# Antibody design review: a Bacillus HTH arsR-type domain-containing protein

Target, an HTH arsR-type domain-containing protein from Bacillus: MNNTQNHQLKISEENIEMLKILAHPSRVRIVLTLLSNKILNVAEMVNILQMPQPTVSQHLSKMKGKILGSDRRGLEVYYYISNPKIPQIIEILASTNK

Starting antibody Fv, numbered sequentially along each chain: VH: EVQLVQSGAEVKKPGSSVKVSCKASGGSIIPDYISWVRQAPGQGLEWMGGIIPLIRKINYAQKFQGRVTITADESTSTAYMELSSLRSEDTAVYYCARYTYAAERRNEVSWGQGTLVTVSS VL: NFMLTQPHSVSESPGKTVTISCTRSSGSIGLLGVYWYQQRPGSAPTTVIYRNNNRPSGVPDRFSGSIDSSSNSASLTISGLKTEDEADYYCQSEDVVTYELVFGGGTKLTVL

Here is the predicted structure of the unmutated complex.
């Protein structure tokens, strides 16, 4: 008699890709900034993060659809955390004691 | 400077509902975060819920889940909070608070003047 | 969910300095920023500190905010106390997962 009845835990390909994307210092900084500010456009992120606009735009492009959502209002594009797993992951990573 | 003006005081019977408005003048509530906070007589501040109208994100305090409804109307720059099944312990001043996105004042908070809701039989 | 603990009251003489503490029971207090509100009797709250240590326009520079990560606490410091500073003071922090805002119980500042 063998224990062939085991639970196969599976993490979706989408969640694996999200983790790969999140695993970058600059992208974590952008995520932390959006968690605290809720919504930002590119110029605001450039100013807060002191990060060159091309760099910010490249990271936003990589995160869009996996971590971030965006909405265009007039001439501005606003970004926000759209993946509900991201706040949970950040809380776990930020919890160091107790 | 954006000013928040709330609707006037209301007297309500137990079991009824109240809807409080919060109008932004001098600017838009989009893409701001609008929060609703109440304060019972002699008590501290208690968060009820909030809305980000731009992305239609609404969060309610667990205590009020099922009794509170928060909405916003972009065209009038007005947010609303409706509390149903009123009880005497819902007697409080209800505040709206706006977290602005202006760059130099990101997340600076402005408060409405408050709306007294009295629930009595 | 977490609690924010403030002293019930503090008092100090005009011209002196007072510090009001705010301790968060779980989760990092510094992650999403701490806000401080002043409320005089019969009035709506007004903001004196946003995002840990920023002052709104019109708030005197004798108001300051700080974070101590090791004790998981925030402090509001008011120097050069004036009688007009007598009020209730509330700290506020946010739950990163639920987006719930949590207020401290409030601190009554008396200026004697």
């Amino acid at each position: 008699m063998n224990n062939t009845q085991n639970h196969q835990l599976k993490i979706s390909e989408e969640n694996i890709e999200m983790l790969k994307i999140l695993a970058h210092p600059s992208r974590v900084r952008i995520v932390l900034t959006l968690l605290s500010n809720k919504i930002l456009n590119v110029a605001e992120m450039v100013n807060i993060l002191q990060m060159p606009q091309p760099t910010v735009s490249q990271h936003l492009s990589k995160m869009k659809g996996k971590i971030l959502g965006s909405d265009r209002r007039g001439l501005e594009v606003y970004y926000y955390i759209s993946n509900p797993k991201i706040p949970q992951i950040i809380e776990i990573l930020a919890s160091t004691n107790k | 400077e954006v000013q928040l003006v709330q609707s006037g005081a209301e007297v309500k019977k137990p079991g009824s509902s109240v809807k409080v408005s919060c109008k932004a003048s001098g600017g838009s509530i989009i893409p701001d975060y609008i929060s609703w906070v109440r304060q019972a007589p002699g008590q501290g501040l208690e968060w009820m819920g909030g809305i980000i109208p731009l992305i239609r994100k609404i969060n309610y305090a667990q205590k009020f889940q099922g009794r509170v409804t928060i909405t916003a109307d972009e065209s009038t720059s007005t947010a609303y909070m409706e509390l149903s099944s009123l009880r005497s312990e819902d007697t409080a001043v209800y505040y709206c608070a706006r977290y602005t996105y202006a760059a130099e004042r990101r997340n600076e908070v402005s408060w409405g003047q408050g709306t007294l809701v009295t629930v009595s039989s | 969910n977490f609690m924010l603990t403030q002293p019930h009251s503090v008092s100090e003489s005009p011209g002196k300095t007072v510090t009001i503490s705010c301790t968060r029971s779980s989760g990092s207090i510094g992650l999403l920023g701490v806000y401080w509100y002043q409320q005089r009797p019969g009035s709506a709250p007004t903001t004196v500190i946003y995002r840990n240590n920023n002052r709104p326009s019109g708030v005197p520079d004798r108001f300051s905010g700080s974070i101590d990560s090791s004790s998981n606490s925030a402090s509001l410091t008011i120097s050069g106390l004036k009688t007009e500073d007598e009020a209730d003071y509330y700290c506020q922090s946010e739950d990163v997962v639920t987006y719930e805002l949590v207020f401290g119980g409030g601190t009554k500042l008396t200026v004697l």

All structures and binding changes here come from a prediction model and its scoring, not from laboratory measurement.

## CDR-H2 and the target strands

The first variant, heavy-chain L54E with light-chain L31V, is predicted to bind far more weakly than the starting design, which remains the parent sequence. Heavy-chain L54, in CDR-H2, lies against target I39, R73 and Y78, while light-chain L31, in CDR-L1, covers I90 and A94 on a target helix. Adding charge to one patch and shortening the side chain on the other may spoil hydrophobic packing, but the variant cannot be placed reliably, so its contacts are unknown.

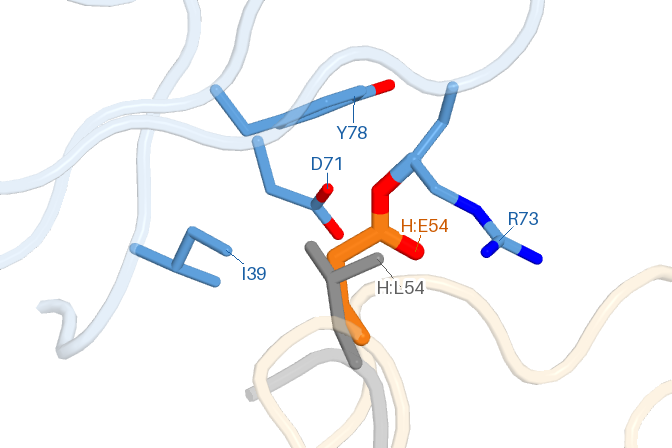
Heavy-chain L54E beside target I39, D71, R73 and Y78, with the old side chain gray, the new one orange and target residues blue. In every panel, a dashed line is a polar contact in that particular model; the discussion ignores those that don't recur across predictions.

Heavy-chain I55F with light-chain E94Q is expected to hurt. The phenylalanine meets target I39 and D71 where isoleucine met Y80, and the neutral glutamine in CDR-L3 gives up a salt bridge to target K38. The antibody also shifts, gaining some packing elsewhere but separating heavy-chain I52 from target K38 and heavy-chain L54 from target I39 and Y78.

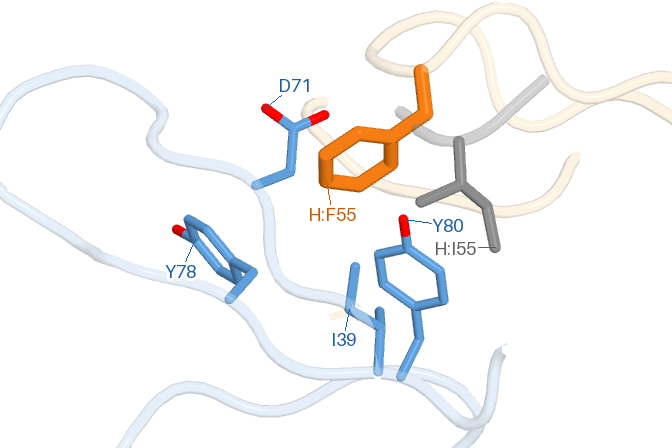
Heavy-chain I55F with target I39, D71, Y78 and Y80.

Heavy-chain L54E/R106M is inferior to the parent sequence by the score. The glutamate forms a salt bridge with target R73, but loses Y78 and sits near the negatively charged D71, which may offset the gain. In CDR-H3, methionine rests on target I48, abandoning arginine's salt bridge to E44 and its contact with N37 and L40.

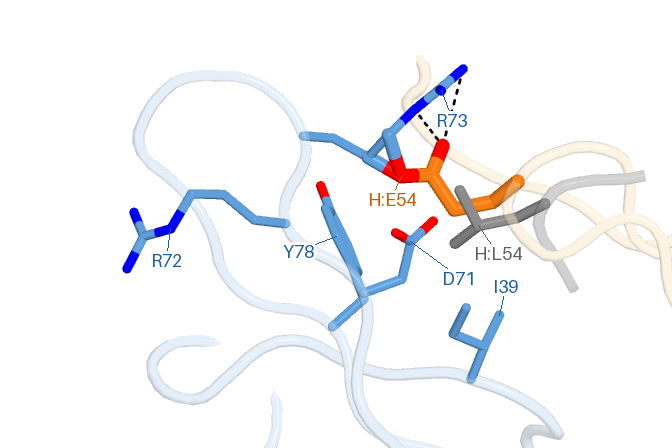
Heavy-chain L54E among target I39, D71, R73 and Y78.

With heavy-chain I52D/N107S, the antibody is predicted to bind more weakly. Isoleucine lies against target K38, yet aspartate finds no lasting partner despite its complementary charge. This suggests that the position suits nonpolar contact with the lysine's carbon chain. The serine in CDR-H3 also loses asparagine's faint contact with target S36 and N37.

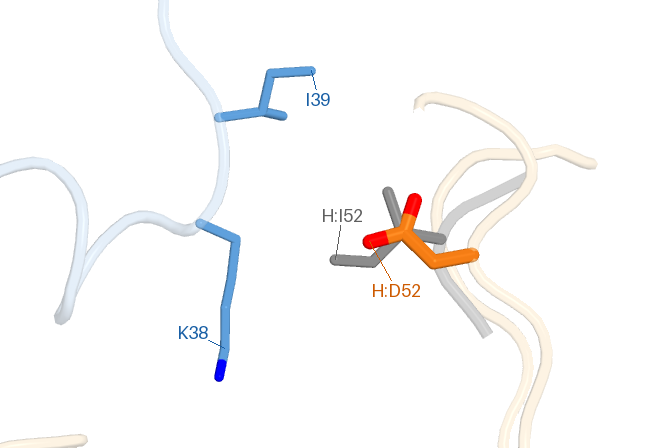
Heavy-chain I52D near target K38 and I39.

## CDR-H1 and the surface around target I39 and E44

Heavy-chain P31R/A103E is predicted to bind more tightly and becomes the parent sequence. Proline in CDR-H1 simply rests on target I39 and Y78. Arginine keeps the Y78 contact, donates a hydrogen bond to the I39 backbone and forms a salt bridge with target E44, using both its long stem and its charged tip. Heavy-chain R106 meanwhile lets go of the target, and light-chain R51 gains a hydrogen bond to target N37. The new CDR-H3 glutamate only grazes target E44, although this variant cannot apportion credit between the replacements.

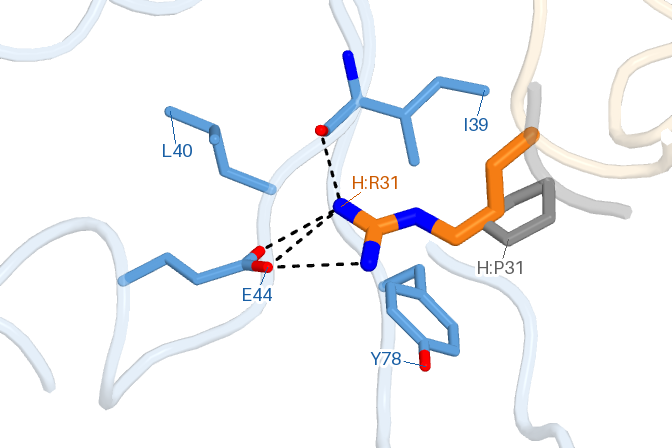
Heavy-chain P31R with target I39, L40, E44 and Y78.

Against this new parent sequence, heavy-chain I55F/R106H is inferior by the score. Neither arginine nor histidine holds the target at position 106. Phenylalanine retains target Y80 and adds I39 and D71, but heavy-chain I52 loses target K38, and light-chain contacts with target L35 and N37 drop away. Both variants carrying I55F lose that K38 contact, so the ring may disturb its neighbors.

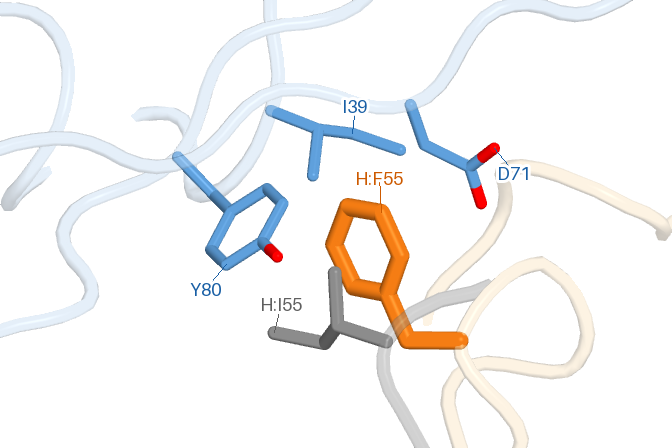
Heavy-chain I55F beside target I39, D71 and Y80.

Combining heavy-chain R31K with light-chain V96A/V97I is expected to hurt. Lysine preserves the contacts with target E44 and Y78 but not the hydrogen bond to the I39 backbone. In CDR-L3, the smaller alanine no longer reaches target L35, and isoleucine keeps target Q88 while losing E91. Any of these losses could contribute.

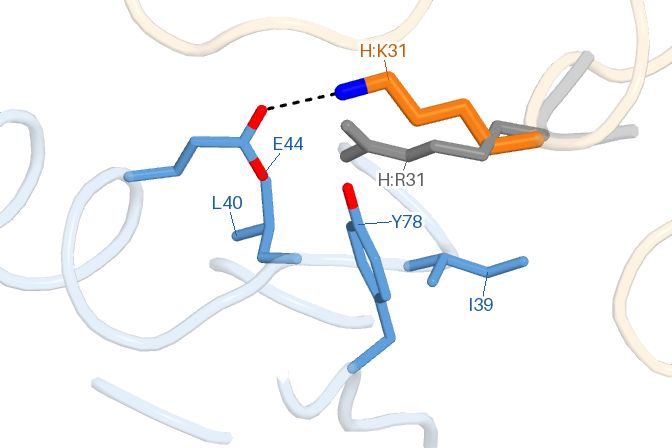
Heavy-chain R31K with target I39, L40, E44 and Y78.

Heavy-chain R31F/N107G with light-chain V97Y is predicted to bind far more weakly. Phenylalanine lies against target R73 and Y78, but can supply neither arginine's salt bridge nor its hydrogen bond. Glycine removes a marginal contact with target N37, and tyrosine touches target Q88 without valine's contact with E91.

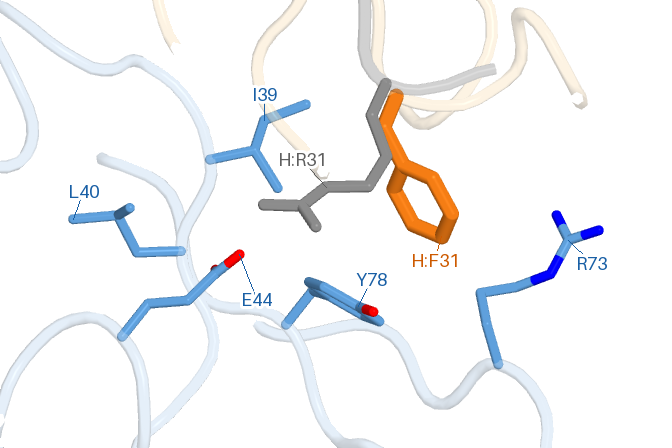
Heavy-chain R31F among target I39, E44, R73 and Y78.

## CDR-H3 and the surface around target N37

Heavy-chain A102R/E103Q with light-chain R51Y is about level by the score, so the parent sequence stays. Both original heavy-chain residues skim target E44; now arginine skims N37, and glutamine packs and hydrogen-bonds with N47. In CDR-L2, tyrosine exchanges a hydrogen bond to target N37 for packing against S36. Heavy-chain I52 also loses target K38, so gains and losses may cancel.

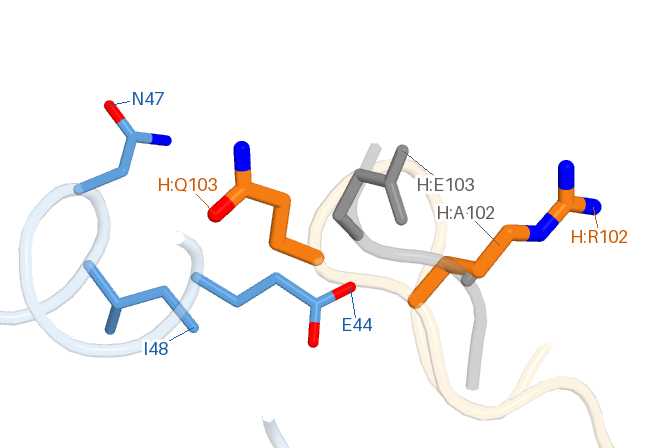
Heavy-chain A102R/E103Q near target E44, N47 and I48, with the old binder laid onto the new pose.

Heavy-chain R105Y/R106G with light-chain G30L is expected to help and is carried forward. Direct contacts explain little: none of the old residues holds the target, and among the new ones only glycine brushes target N37. However, heavy-chain Y101 moves from target K38 onto L40, E44 and I48. A more flexible, less positive CDR-H3 may let this ring settle on a largely nonpolar patch.

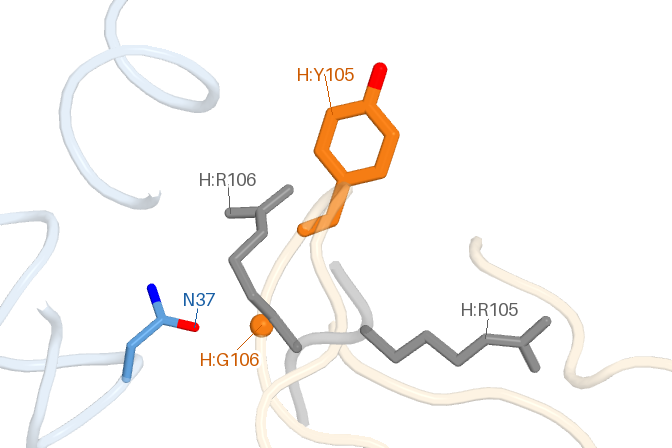
Heavy-chain R105Y/R106G near target N37, with the old binder laid onto the new pose.

Heavy-chain Y101W with light-chain L31S is far inferior to the updated parent sequence by the score. Tryptophan keeps tyrosine's contacts with target N37, L40 and I48 but loses E44. Serine hydrogen-bonds to target E91 at the expense of leucine's packing across I90, E91 and A94. Both variants that shorten light-chain L31 fare very poorly, suggesting that this helix needs hydrophobic cover, though neither isolates the replacement.

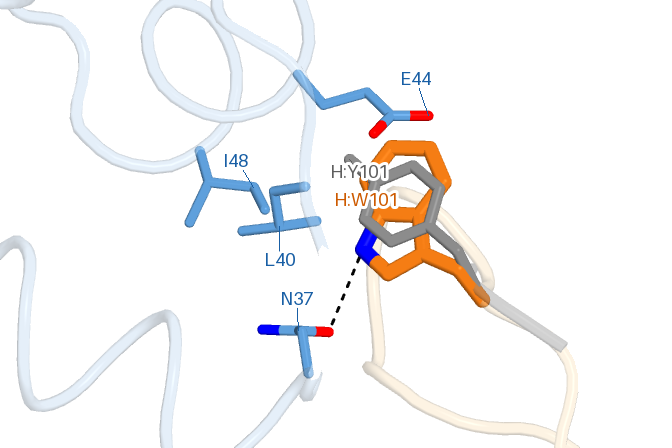
Heavy-chain Y101W with target N37, L40, E44 and I48.

Heavy-chain Y33W/N107L is superior by the score and becomes the parent sequence. In CDR-H1, the larger tryptophan reaches target K38, whereas tyrosine has no stable contact. Leucine sits against target N37, which asparagine only grazes, and the backbone of heavy-chain G106 gains a hydrogen bond to the same residue. Together the replacements appear to fill space around this target loop.

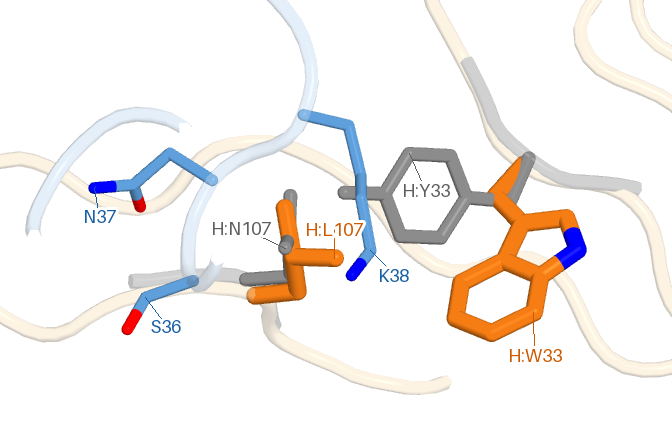
Heavy-chain Y33W/N107L beside target S36, N37 and K38.

Pairing heavy-chain L107T with light-chain D95R gives a variant predicted to bind more weakly. Threonine trades packing against target N37 for a hydrogen bond. Arginine removes a negative charge close to target E91 but finds no partner itself. These changes look reasonable locally, yet heavy-chain W33 loses target K38 and heavy-chain G106 loses its bond to target N37, which may outweigh them.

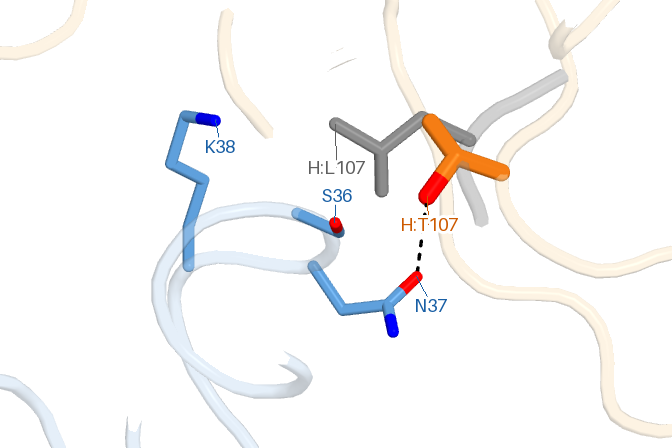
Heavy-chain L107T near target S36, N37 and K38.

## CDR-H1 and CDR-H3 along target N37 to I48

Heavy-chain R31I/L107W with light-chain E94D is expected to hurt greatly. Tryptophan still contacts target N37, and aspartate maintains the salt bridge to target K38. Isoleucine, however, keeps only target Y78, dropping arginine's polar links to I39 and E44. Heavy-chain I52 and L54 also lose target I39, so the disruption extends into CDR-H2.

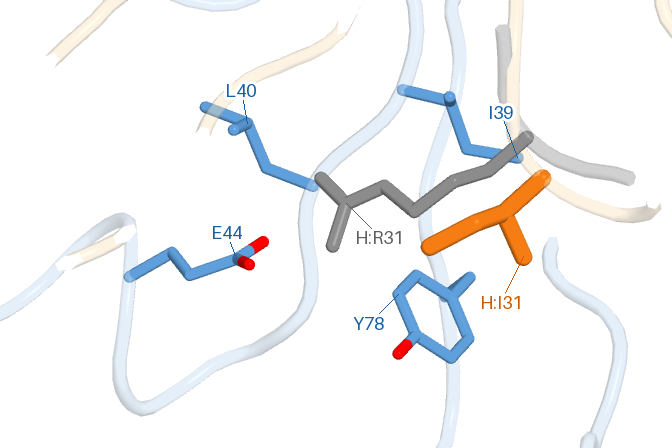
Heavy-chain R31I with target I39, L40, E44 and Y78.

Heavy-chain Y99G/Y105R leaves predicted binding essentially unchanged and is not adopted. Neither CDR-H3 position engages the target consistently before or after, which may explain the tolerance. The backbone bond from heavy-chain G106 to target N37 disappears, suggesting that it is dispensable.

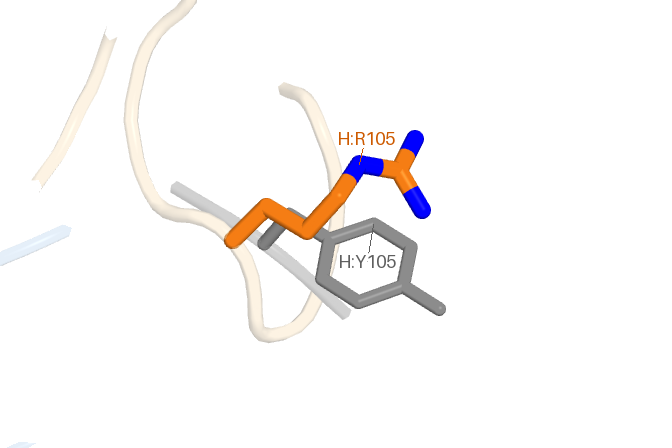
Heavy-chain Y105R, with no target residue close enough to be drawn.

Heavy-chain R31L/G106Y is predicted to bind far more weakly than the parent sequence. Leucine retains target Y78 but cannot reproduce arginine's bonds to E44 and the I39 backbone. Tyrosine makes only glancing contact with target N37 in place of glycine's backbone bond, and heavy-chain Y101 loses that target residue too.

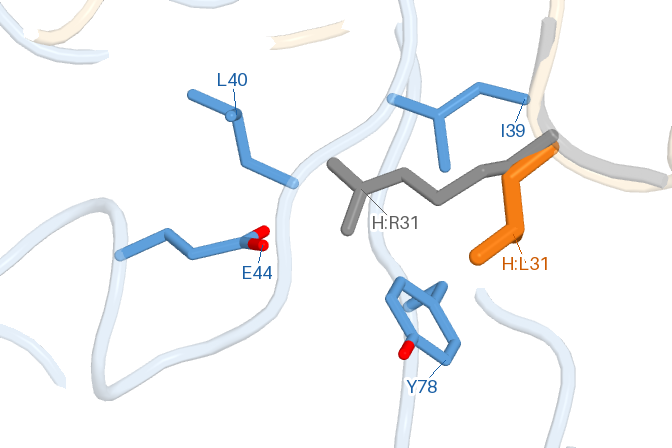
Heavy-chain R31L beside target I39, L40, E44 and Y78.

For heavy-chain R31K/E104S, little change in binding is expected, and the parent sequence is retained. Lysine again keeps target E44 and Y78 while losing the I39 backbone bond. In CDR-H3, glutamate's faint contact with target I48 gives way to a serine backbone bond to N37, as heavy-chain G106 loses its own. Beside the hydrophobic replacements at heavy-chain 31, this suggests that positive charge matters more than the I39 bond, although serine may be compensating.

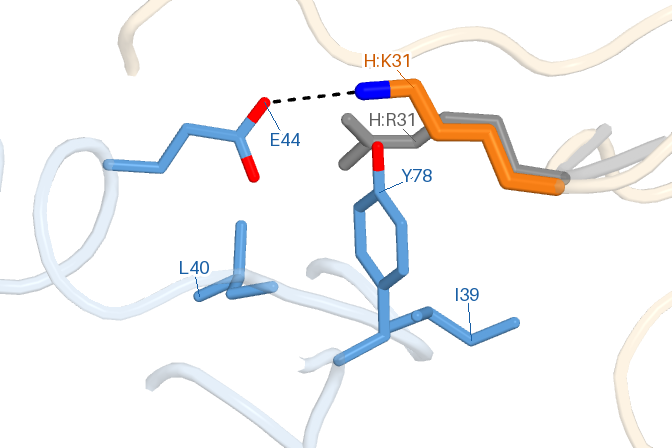
Heavy-chain R31K near target I39, L40, E44 and Y78.

## The whole interface

The best design carries heavy-chain P31R/Y33W/A103E/R105Y/R106G/N107L and light-chain G30L. It is predicted to bind far more tightly than the starting design, with a confidently modelled interface.

Final sequence: VH: EVQLVQSGAEVKKPGSSVKVSCKASGGSIIRDWISWVRQAPGQGLEWMGGIIPLIRKINYAQKFQGRVTITADESTSTAYMELSSLRSEDTAVYYCARYTYAEEYGLEVSWGQGTLVTVSS VL: NFMLTQPHSVSESPGKTVTISCTRSSGSILLLGVYWYQQRPGSAPTTVIYRNNNRPSGVPDRFSGSIDSSSNSASLTISGLKTEDEADYYCQSEDVVTYELVFGGGTKLTVL

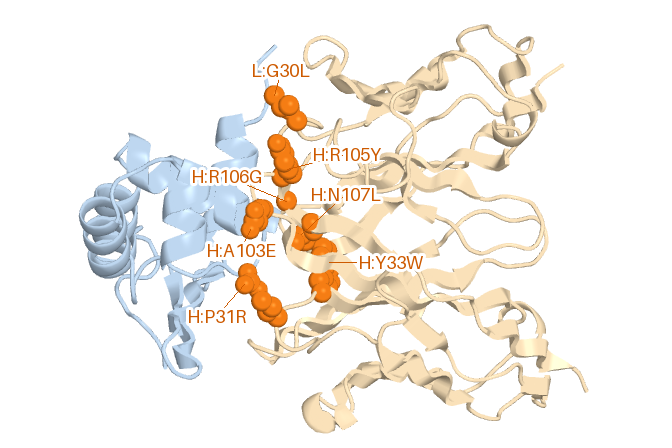
The final complex, with the target pale blue, the binder pale orange and side chains that differ from the start as orange spheres.

Every variant combines replacements, so preferences at single positions are inferences. The predictions favor a long, positive side chain at heavy-chain 31 that pairs with target E44 while lying against Y78; arginine also reaches the I39 backbone. Around target N37 and K38, they favor aromatic or aliphatic packing from heavy-chain W33, I52 and L107, plus an acid at light-chain 94. Glycine at heavy-chain 106 accompanies a favorable placement of the heavy-chain Y101 ring on target L40, E44 and I48.

On either side, the predictions favor aliphatic residues: heavy-chain L54 and I55 on the target strands, and light-chain L31, V96 and V97 on the helices. They argue against hydrophobic replacements for heavy-chain R31, acids at heavy-chain 52 or 54, phenylalanine at heavy-chain 55 and shorter side chains at light-chain 31. At this site, a new hydrogen bond or salt bridge often fails to improve predicted binding when established packing is lost along with it.